The surface this binder covers is a run of leucine-rich helices and connecting loops, its oily patches interspersed with acidic and other polar side chains. It belongs to a putative transcriptional regulator from Faecalicoccus, of which the sequence here may be a single domain.

Target sequence: MIPTQQLLELLKGSASLPEILQQIPDLDFPGYLQSLMELHDLKKNEIIAKTNIQRNYAYQIFDGSKHPGRDKVLQIAIAMRLDLHQTNNLLALSNNGSLYAKVKEDAILIYAIHHHYDLMKTNELLDAHGLKILD

Starting minibinder: SNMSKAEKAAEEAFKENLVIYLQYSGVIKEKAKKLGLEKETKRKLGIAAVLLADMEYEKMEKLAQEILREAEEIERRNQ

A model of the two together, with the target as the first chain:
């Protein structure tokens, strides 16, 4: 049975779209980042400079040798100016929960993402609402 | 939470276009292996997979068609 056939059988079941996304053969977290950079002419070093992630660790996230938590993924998404859908794809591919507008923290992040806030402004907004910043 | 009709339609559209993508990528990868184009093809298919994930279905399918056409042209020239 080829992997394509197994994925098609998964689609007939109750698997969630994030679970299905993780099974697409040519799509994984570092691959998705690389393809987005190519599609939008983004430079890795410039993205990393806009995050609060330790430089060496950030490069390891991009090459796939480190698996980032949600806050690190969100910093990268904001630095890349991704939209909400792309941000949720990146979260899913790193096995993190999607942003959900009915959760206060997530609603603020969705607002920041929609308005293309940088990390500093996003963290100011989080702090203004008594929430932990992205660190 | 309960899915709306719009959400169900979007899910079905994604599943349908995933099938389309897998059909193209399967044929493309087989040809690329025979032609020694695996690295270049993987990069292009990665972009198509991103378009699928971003629900850019028309762009995804057009790119997949282009990749296949290019592989078929090289294959014909090698015969």
């Amino acid at each position: 049975m080829i992997p394509t056939q197994q994925l098609l059988e998964l689609l007939k079941g109750s698997a969630s779209l994030p679970e299905i996304l993780q099974q697409i053969p040519d799509l994984d977290f570092p691959g998705y980042l690389q393809s987005l950079m190519e599609l939008h002419d983004l430079k890795k070093n410039e993205i990393i400079a806009k995050t609060n992630i330790q430089r060496n660790y950030a490069y390891q996230i991009f090459d796939g040798s480190k698996h980032p938590g949600r806050d690190k993924v969100l910093q990268i998404a904001i630095a890349m100016r991704l939209d909400l859908h792309q941000t949720n794809n990146l979260l899913a591919l790193s096995n993190n929960g999607s942003l959900y507008a009915k959760v206060k923290e997530d609603a603020i992040l969705i607002y920041a993402i929609h308005h293309h806030y940088d990390l500093m402004k996003t963290n100011e907004l989080l702090d203004a609402h008594g929430l932990k910043i992205l660190d | 939470s309960n899915m709306s009709k719009a959400e169900k339609a979007a899910e079905e559209a994604f599943k349908e276009n995933l099938v389309i993508y897998l059909q193209y990528s399967g044929v493309i990868k087989e040809k690329a292996k025979k032609l020694g184009l695996e690295k270049e093809t993987k990069r292009k298919l990665g972009i198509a997979a991103v378009l699928l994930a971003d629900m850019e279905y028309e762009k995804m399918e057009k790119l997949a068609q282009e990749i296949l056409r290019e592989a078929e042209e090289i294959e014909r020239r090698n015969q």

All structures here are computed, and every effect on binding is an estimate drawn from them, untested by experiment.

The binder begins with two helices against the target. On the first, Glu11 and Phe14 rest on target Leu17, while Lys15, Leu18, Val19 and Leu22 cover a patch including target Leu7, Leu8, Leu11, Ile24 and Pro25. Binder Tyr21 and Lys29 make polar contacts with target Asp26. On the second helix, Arg43 forms a salt bridge with target Glu38, Val50 lies against target Tyr32 and Ser35, and Asp54 hydrogen-bonds to target Tyr32, Gln86 and Asn89. This design is the current lead until a candidate beats it, and each candidate is built on the lead of the moment.

Given phenylalanine in place of Ala49, the first candidate is expected to roughly equal the current lead in binding. The ring, on the second helix, keeps alanine's contact with target Leu27 and also reaches Leu21 and Tyr32. The binder shifts, gaining packing through Ile47 and Val50 but losing Glu11's contact with target Leu17 and hydrogen bonds to target Tyr32 and Asn89. Gains and losses plausibly cancel, and the swap is not kept.

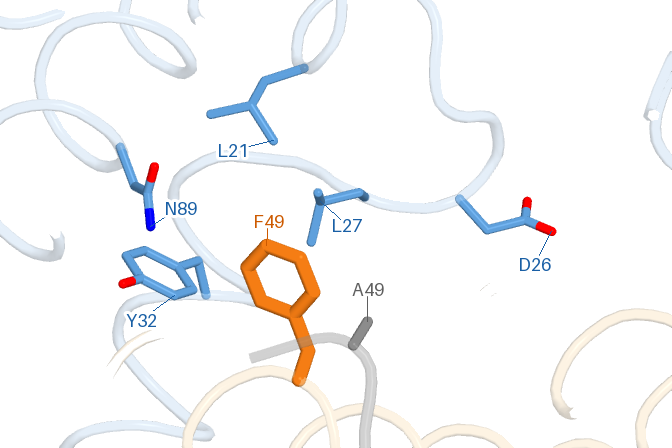
Phenylalanine (orange) in place of binder Ala49 (gray), with target residues including Leu21, Leu27 and Tyr32 in blue. Throughout, dashed lines are the polar contacts of just the one model drawn; only those that persist from model to model count as bonds in the text.

If asparagine goes in place of Asp54, binding is likely to be comparable. The neutral amide still hydrogen-bonds to target Tyr32 and now packs against it, while letting go of Gln86 and Asn89. In this arrangement the negative charge seems dispensable, but with nothing gained, aspartate stays.

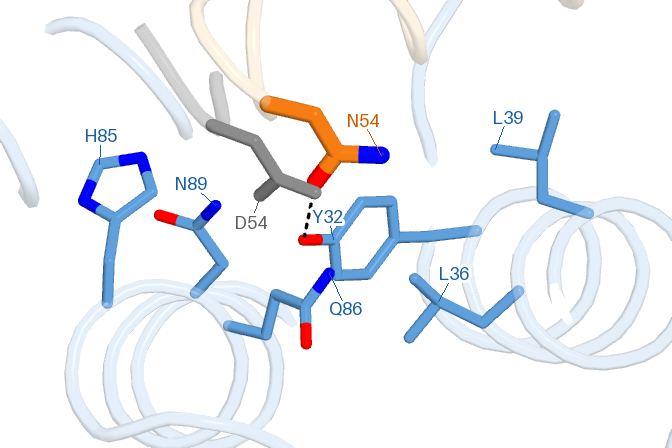
Asparagine in place of binder Asp54, with target Tyr32, Gln86 and Asn89.

The candidate with glutamate in place of Gly46 and isoleucine in place of Met55 is predicted to bind far less tightly than the current lead. Gly46, on the second helix, only grazes target Asp26 and Ser35, and Met55, in the following loop, leans on target His85. No reliable bound structure emerges. An acid beside Asp26 could be unwelcome, but either swap might be responsible.

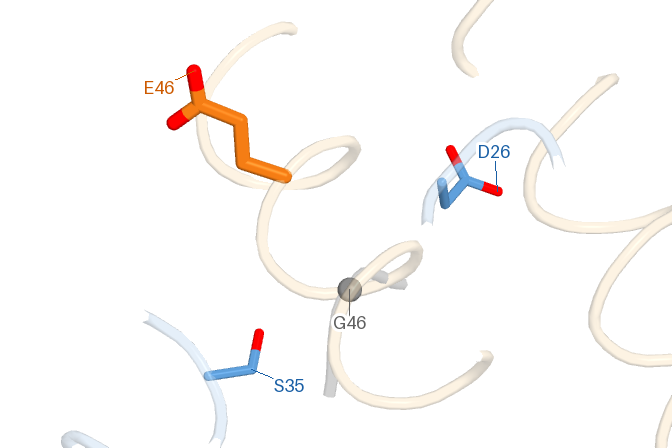
Glutamate in place of binder Gly46, overlaid on the earlier design's pose, with target Asp26 and Ser35.

The predicted effect of lysine in place of Glu11, together with leucine in place of Ala53, is positive. Position 11 gives up target Leu17 and merely brushes Leu11 and Gly13. Where Ala53 offered backbone hydrogen bonds to target His85 and Asn89, leucine packs against target Leu21 and Ile24, natural partners for a branched hydrocarbon.

The binder also resettles. Its Tyr21, Ile47 and Leu51 pick up target Ile24, Glu38 and Leu39 respectively, while its Phe14 leaves target Leu17, Asp54 leaves target Tyr32, and Met55 leaves target His85. Burial of the new leucine is an attractive explanation, though this candidate alone cannot separate the swaps. Both are carried forward in the new lead.

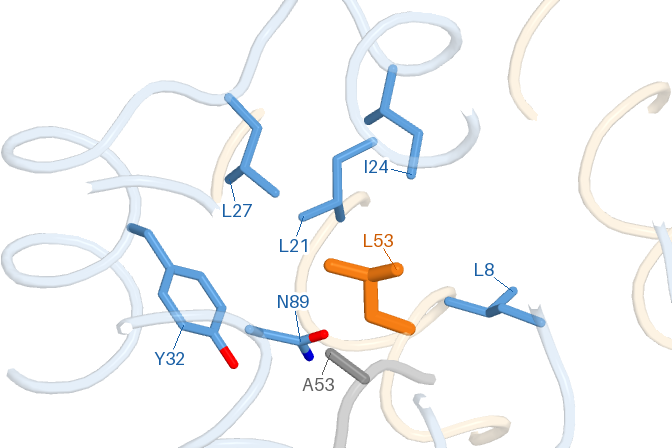
Leucine in place of binder Ala53, with target Leu21, Ile24, Leu27 and Tyr32.

Asparagine in place of Asp54, compared with this new lead, is predicted to reduce affinity sharply. The aspartate now hydrogen-bonds only to target Gln86, and with the amide the binder cannot be placed with confidence. The same swap was harmless earlier, which suggests that the shifted binder depends more on this acid. Tolerance in one background need not carry over to another.

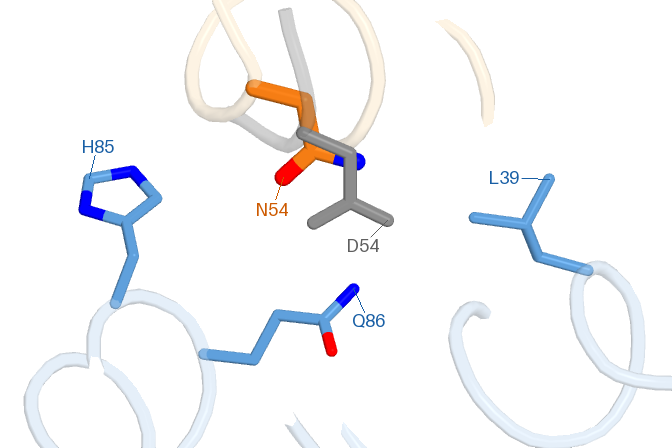
Asparagine in place of binder Asp54, with target Leu39, His85 and Gln86.

If histidine is put in place of Asp54, binding is likely to be much poorer. Again there is no trustworthy complex to inspect. Histidine can form hydrogen bonds, but its bulkier, mostly neutral ring is probably a poor substitute for a compact carboxylate facing target Gln86.

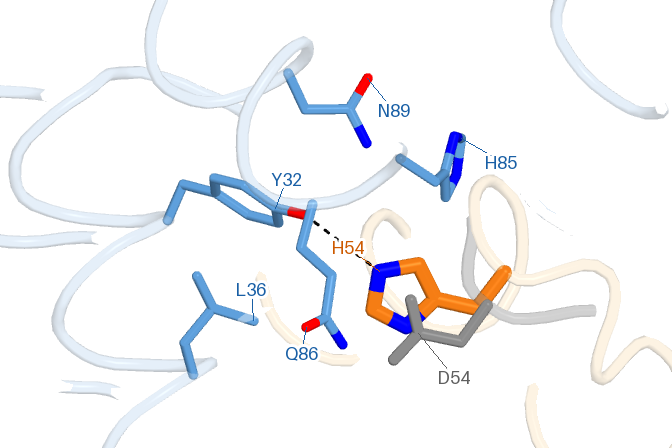
Histidine in place of binder Asp54, with target Tyr32, His85, Gln86 and Asn89.

With glutamate back in place of Lys11, the binder is modelled as holding the target about as tightly as the current lead does. Either side chain only skims the target near Gly13, so reversing the charge appears to matter little. This candidate differs from the start only by Leu53, which points to leucine as the source of the earlier gain. The lead keeps Lys11.

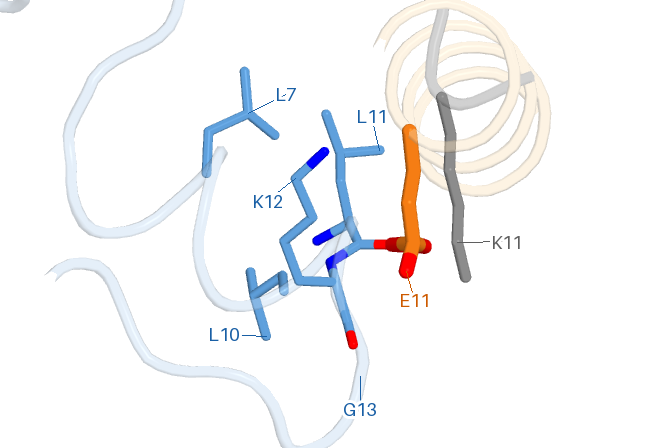
Glutamate in place of binder Lys11, with target Leu11, Lys12 and Gly13.

The computed effect of combining glutamate in place of Lys11 with asparagine in place of Asp54 is strongly negative. Glu11 makes only glancing contact with target Ala15, and Asn54 stays near target Gln86 without the hydrogen bond. Since the swap at position 11 was neutral alone, losing aspartate is the likelier cause.

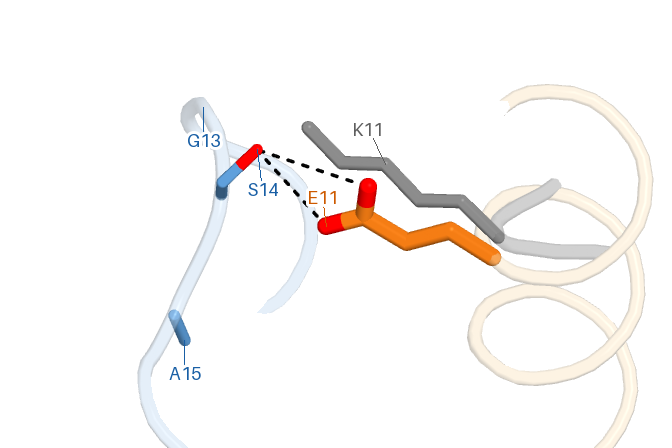
Glutamate in place of binder Lys11, with the old binder overlaid on the new pose beside target Gly13, Ser14 and Ala15.

Given arginine in place of Ala10 and asparagine in place of Asp54, the candidate is expected to fall far short of the current lead. Ala10, on the first helix, has no consistent target partner in this lead, and the candidate finds no convincing bound position. Asparagine alone did comparable damage, so all we learn about arginine is that it offers no rescue.

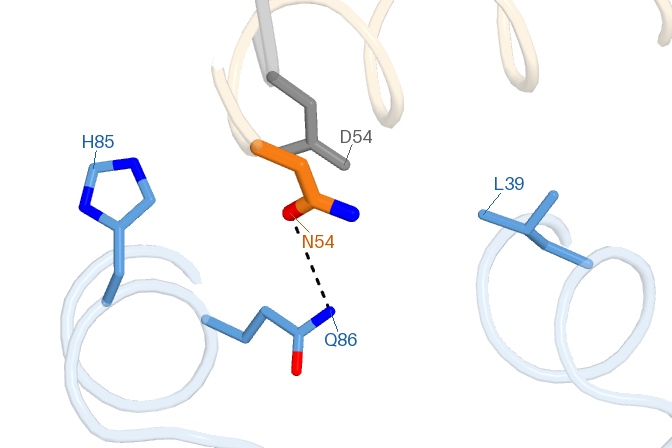
Asparagine in place of binder Asp54, shown beside target Leu39, His85 and Gln86.

If the binder takes glutamate in place of Phe14 and glutamine in place of Gly46, binding is likely to be far weaker. The phenyl ring rested on target Ile20, which glutamate scarcely reaches. Gln46 lies against target Asp26 and hydrogen-bonds to its backbone, and binder Met55 regains target His85, but Arg43 stops packing against target Glu38. Lost hydrophobic contact or crowding at position 46 could each outweigh the new contacts.

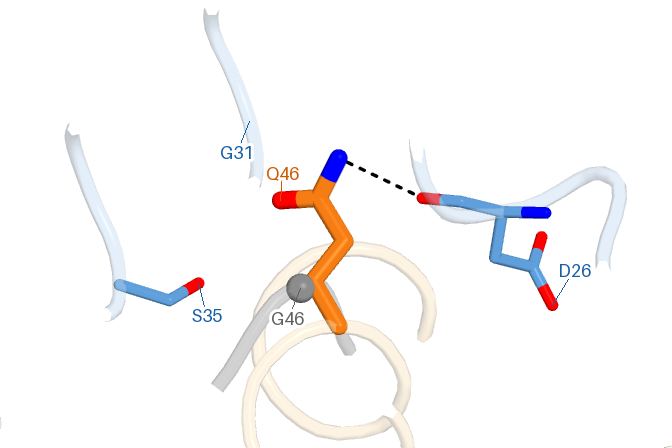
Glutamine in place of binder Gly46, with target Asp26, Gly31 and Ser35.

A candidate carrying glutamate in place of Gly46 and lysine in place of Met55 is predicted to bind much less tightly. Position 55 has no lasting contact before or after, whereas Glu46 brings its negative charge close to target Asp28. Binder Arg43 and Ile47 both lose their packing with target Glu38, and Arg43 now meets target Gln34. Repulsion and added bulk at position 46 are reasonable suspects, although neither swap is tested alone.

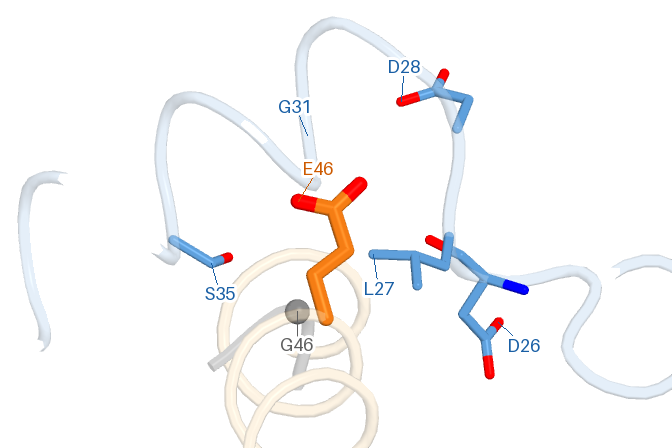
Glutamate in place of binder Gly46, with target Asp26, Asp28 and Ser35.

The expected effect of tyrosine in place of Gly46 is severely negative. No dependable bound arrangement is found, but here the swap stands alone. Glutamate, glutamine and tyrosine at this position have all accompanied large losses, so charge cannot be the whole story. More probably, the helix passes so near target Asp26 and Ser35 that a large side chain disturbs its seating.

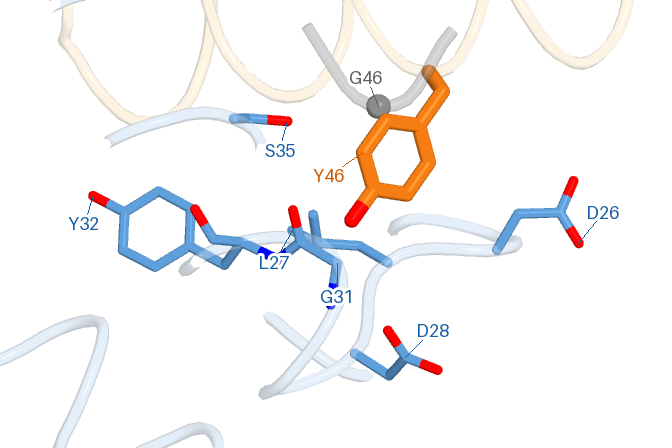
Tyrosine in place of binder Gly46, with target Asp26, Gly31, Tyr32 and Ser35.

Glutamine in place of Asp54, set against the current lead, is predicted to reduce affinity, though less drastically than asparagine or histidine. It preserves the hydrogen bond to target Gln86, so the contacts do not explain the loss. Aspartate's charge or shorter reach may matter in addition to that bond.

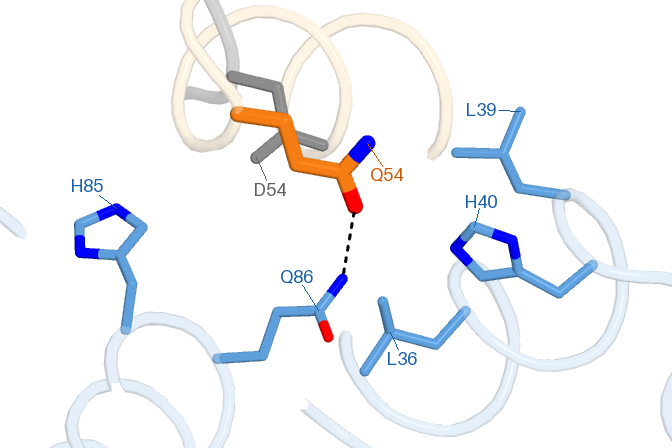
Glutamine in place of binder Asp54, with target Leu39, His85 and Gln86.

Given asparagine in place of Ser25, the candidate is expected to surpass the current lead by a wide margin. This first-helix position trades a hydrogen bond with target Asp26 for packing against target Pro25. The binder shifts, bringing its Leu18 onto target Gln23 and its Ile47 onto target Leu39, while Tyr21 leaves target Ile24. The benefit may come from better seating of both helices as much as from the amide lying against the proline ring. Asn25 joins Lys11 and Leu53 in the new lead.

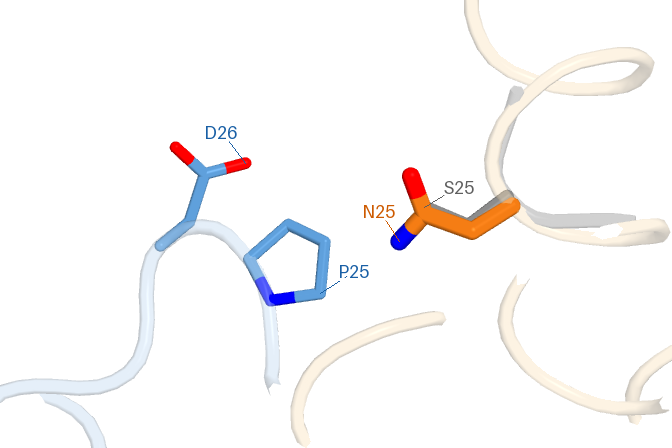
Asparagine in place of binder Ser25, with target Pro25 and Asp26.

If tyrosine stands in place of Ile47, binding is likely to be far poorer. Isoleucine fits against target Glu38 and Leu39, whereas the tyrosine version has no well-defined placement. A long, rigid ring with a polar tip may not fit where a compact aliphatic group does.

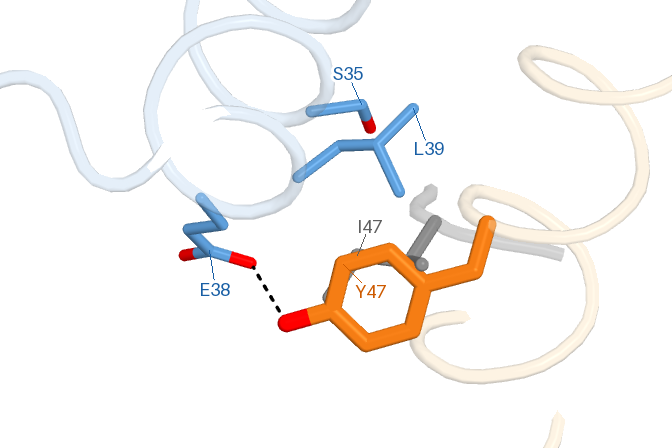
Tyrosine in place of binder Ile47, with target Ser35, Glu38 and Leu39.

With tyrosine in place of Leu18 and tryptophan in place of Leu53, the binder is computed to bind far less tightly than the current lead. Leu18 had been touching target Gln23, and Leu53 had been nestled against target Leu21 and Ile24 with a backbone hydrogen bond to His85. The new complex is too uncertain to read. Overfilling is plausible at either site.

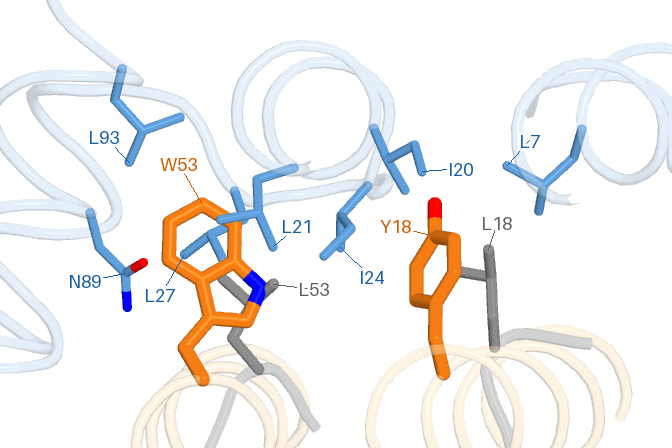
Tryptophan in place of binder Leu53 and tyrosine in place of binder Leu18, with target Ile20, Leu21, Ile24 and Leu27.

The modelled effect of valine in place of Ala10 and lysine in place of Arg43 is negative. In the current lead, Ala10 touches target Ile2, and Arg43 both packs against target Glu38 and forms a salt bridge with it. Neither replacement holds a steady contact, and binder Leu18 loses target Gln23. Lysine keeps the charge but may lack the reach of arginine's broad guanidinium group, although valine could share the blame.

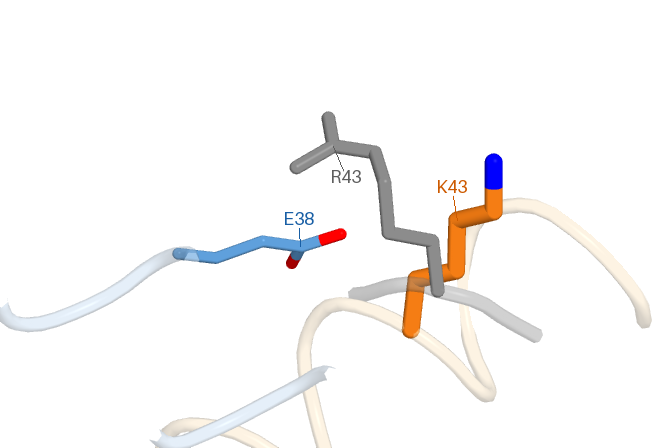
Lysine in place of binder Arg43, with target Glu38.

Phenylalanine in place of Asn25 plus arginine in place of Asp54, compared with the current lead, is predicted to reduce affinity greatly. The swaps replace side chains that met target Pro25 and Gln86, and no credible docking results. A long cation at position 54 is suspect given the earlier losses there, leaving phenylalanine's own effect unknown.

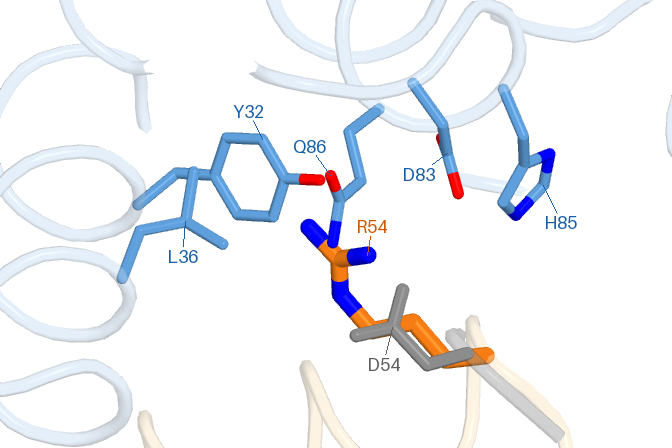
Arginine in place of binder Asp54, overlaid on the earlier design's pose, with target Asp83, His85 and Gln86.

The best design overall has lysine in place of Glu11, asparagine in place of Ser25 and leucine in place of Ala53. It is predicted to bind far better than the start, and its interface is modelled with confidence.

Final sequence: SNMSKAEKAAKEAFKENLVIYLQYNGVIKEKAKKLGLEKETKRKLGIAAVLLLDMEYEKMEKLAQEILREAEEIERRNQ

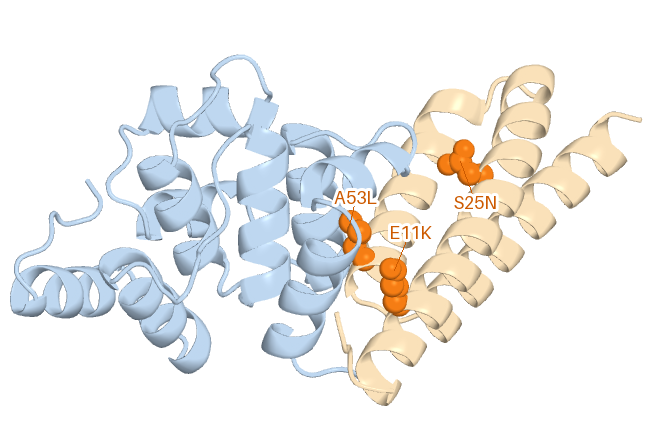
The whole final complex, with the target pale blue, the binder pale orange and the side chains that differ from the start as orange spheres.

For this target, the predictions favor a medium-sized hydrophobic side chain at binder position 53, where leucine meets target Leu21 and Ile24, and asparagine at position 25 against target Pro25. Around these, binder Ala10, Phe14, Leu18 and Leu22 supply the first helix's packing, while Ile47, Val50 and Leu51 gather around target Leu39. Binder Lys29 and Arg43 answer the target's acidic Asp26 and Glu38. Once Leu53 is present, aspartate at position 54, facing target Gln86, is preferred over every replacement tried, whereas position 11 accepts either charge. The predictions argue against large side chains at Gly46 and tyrosine at position 47. More tentatively, because those swaps came in pairs, they also discourage an acid at position 14, lysine at 43 and large aromatic rings at 18 or 53.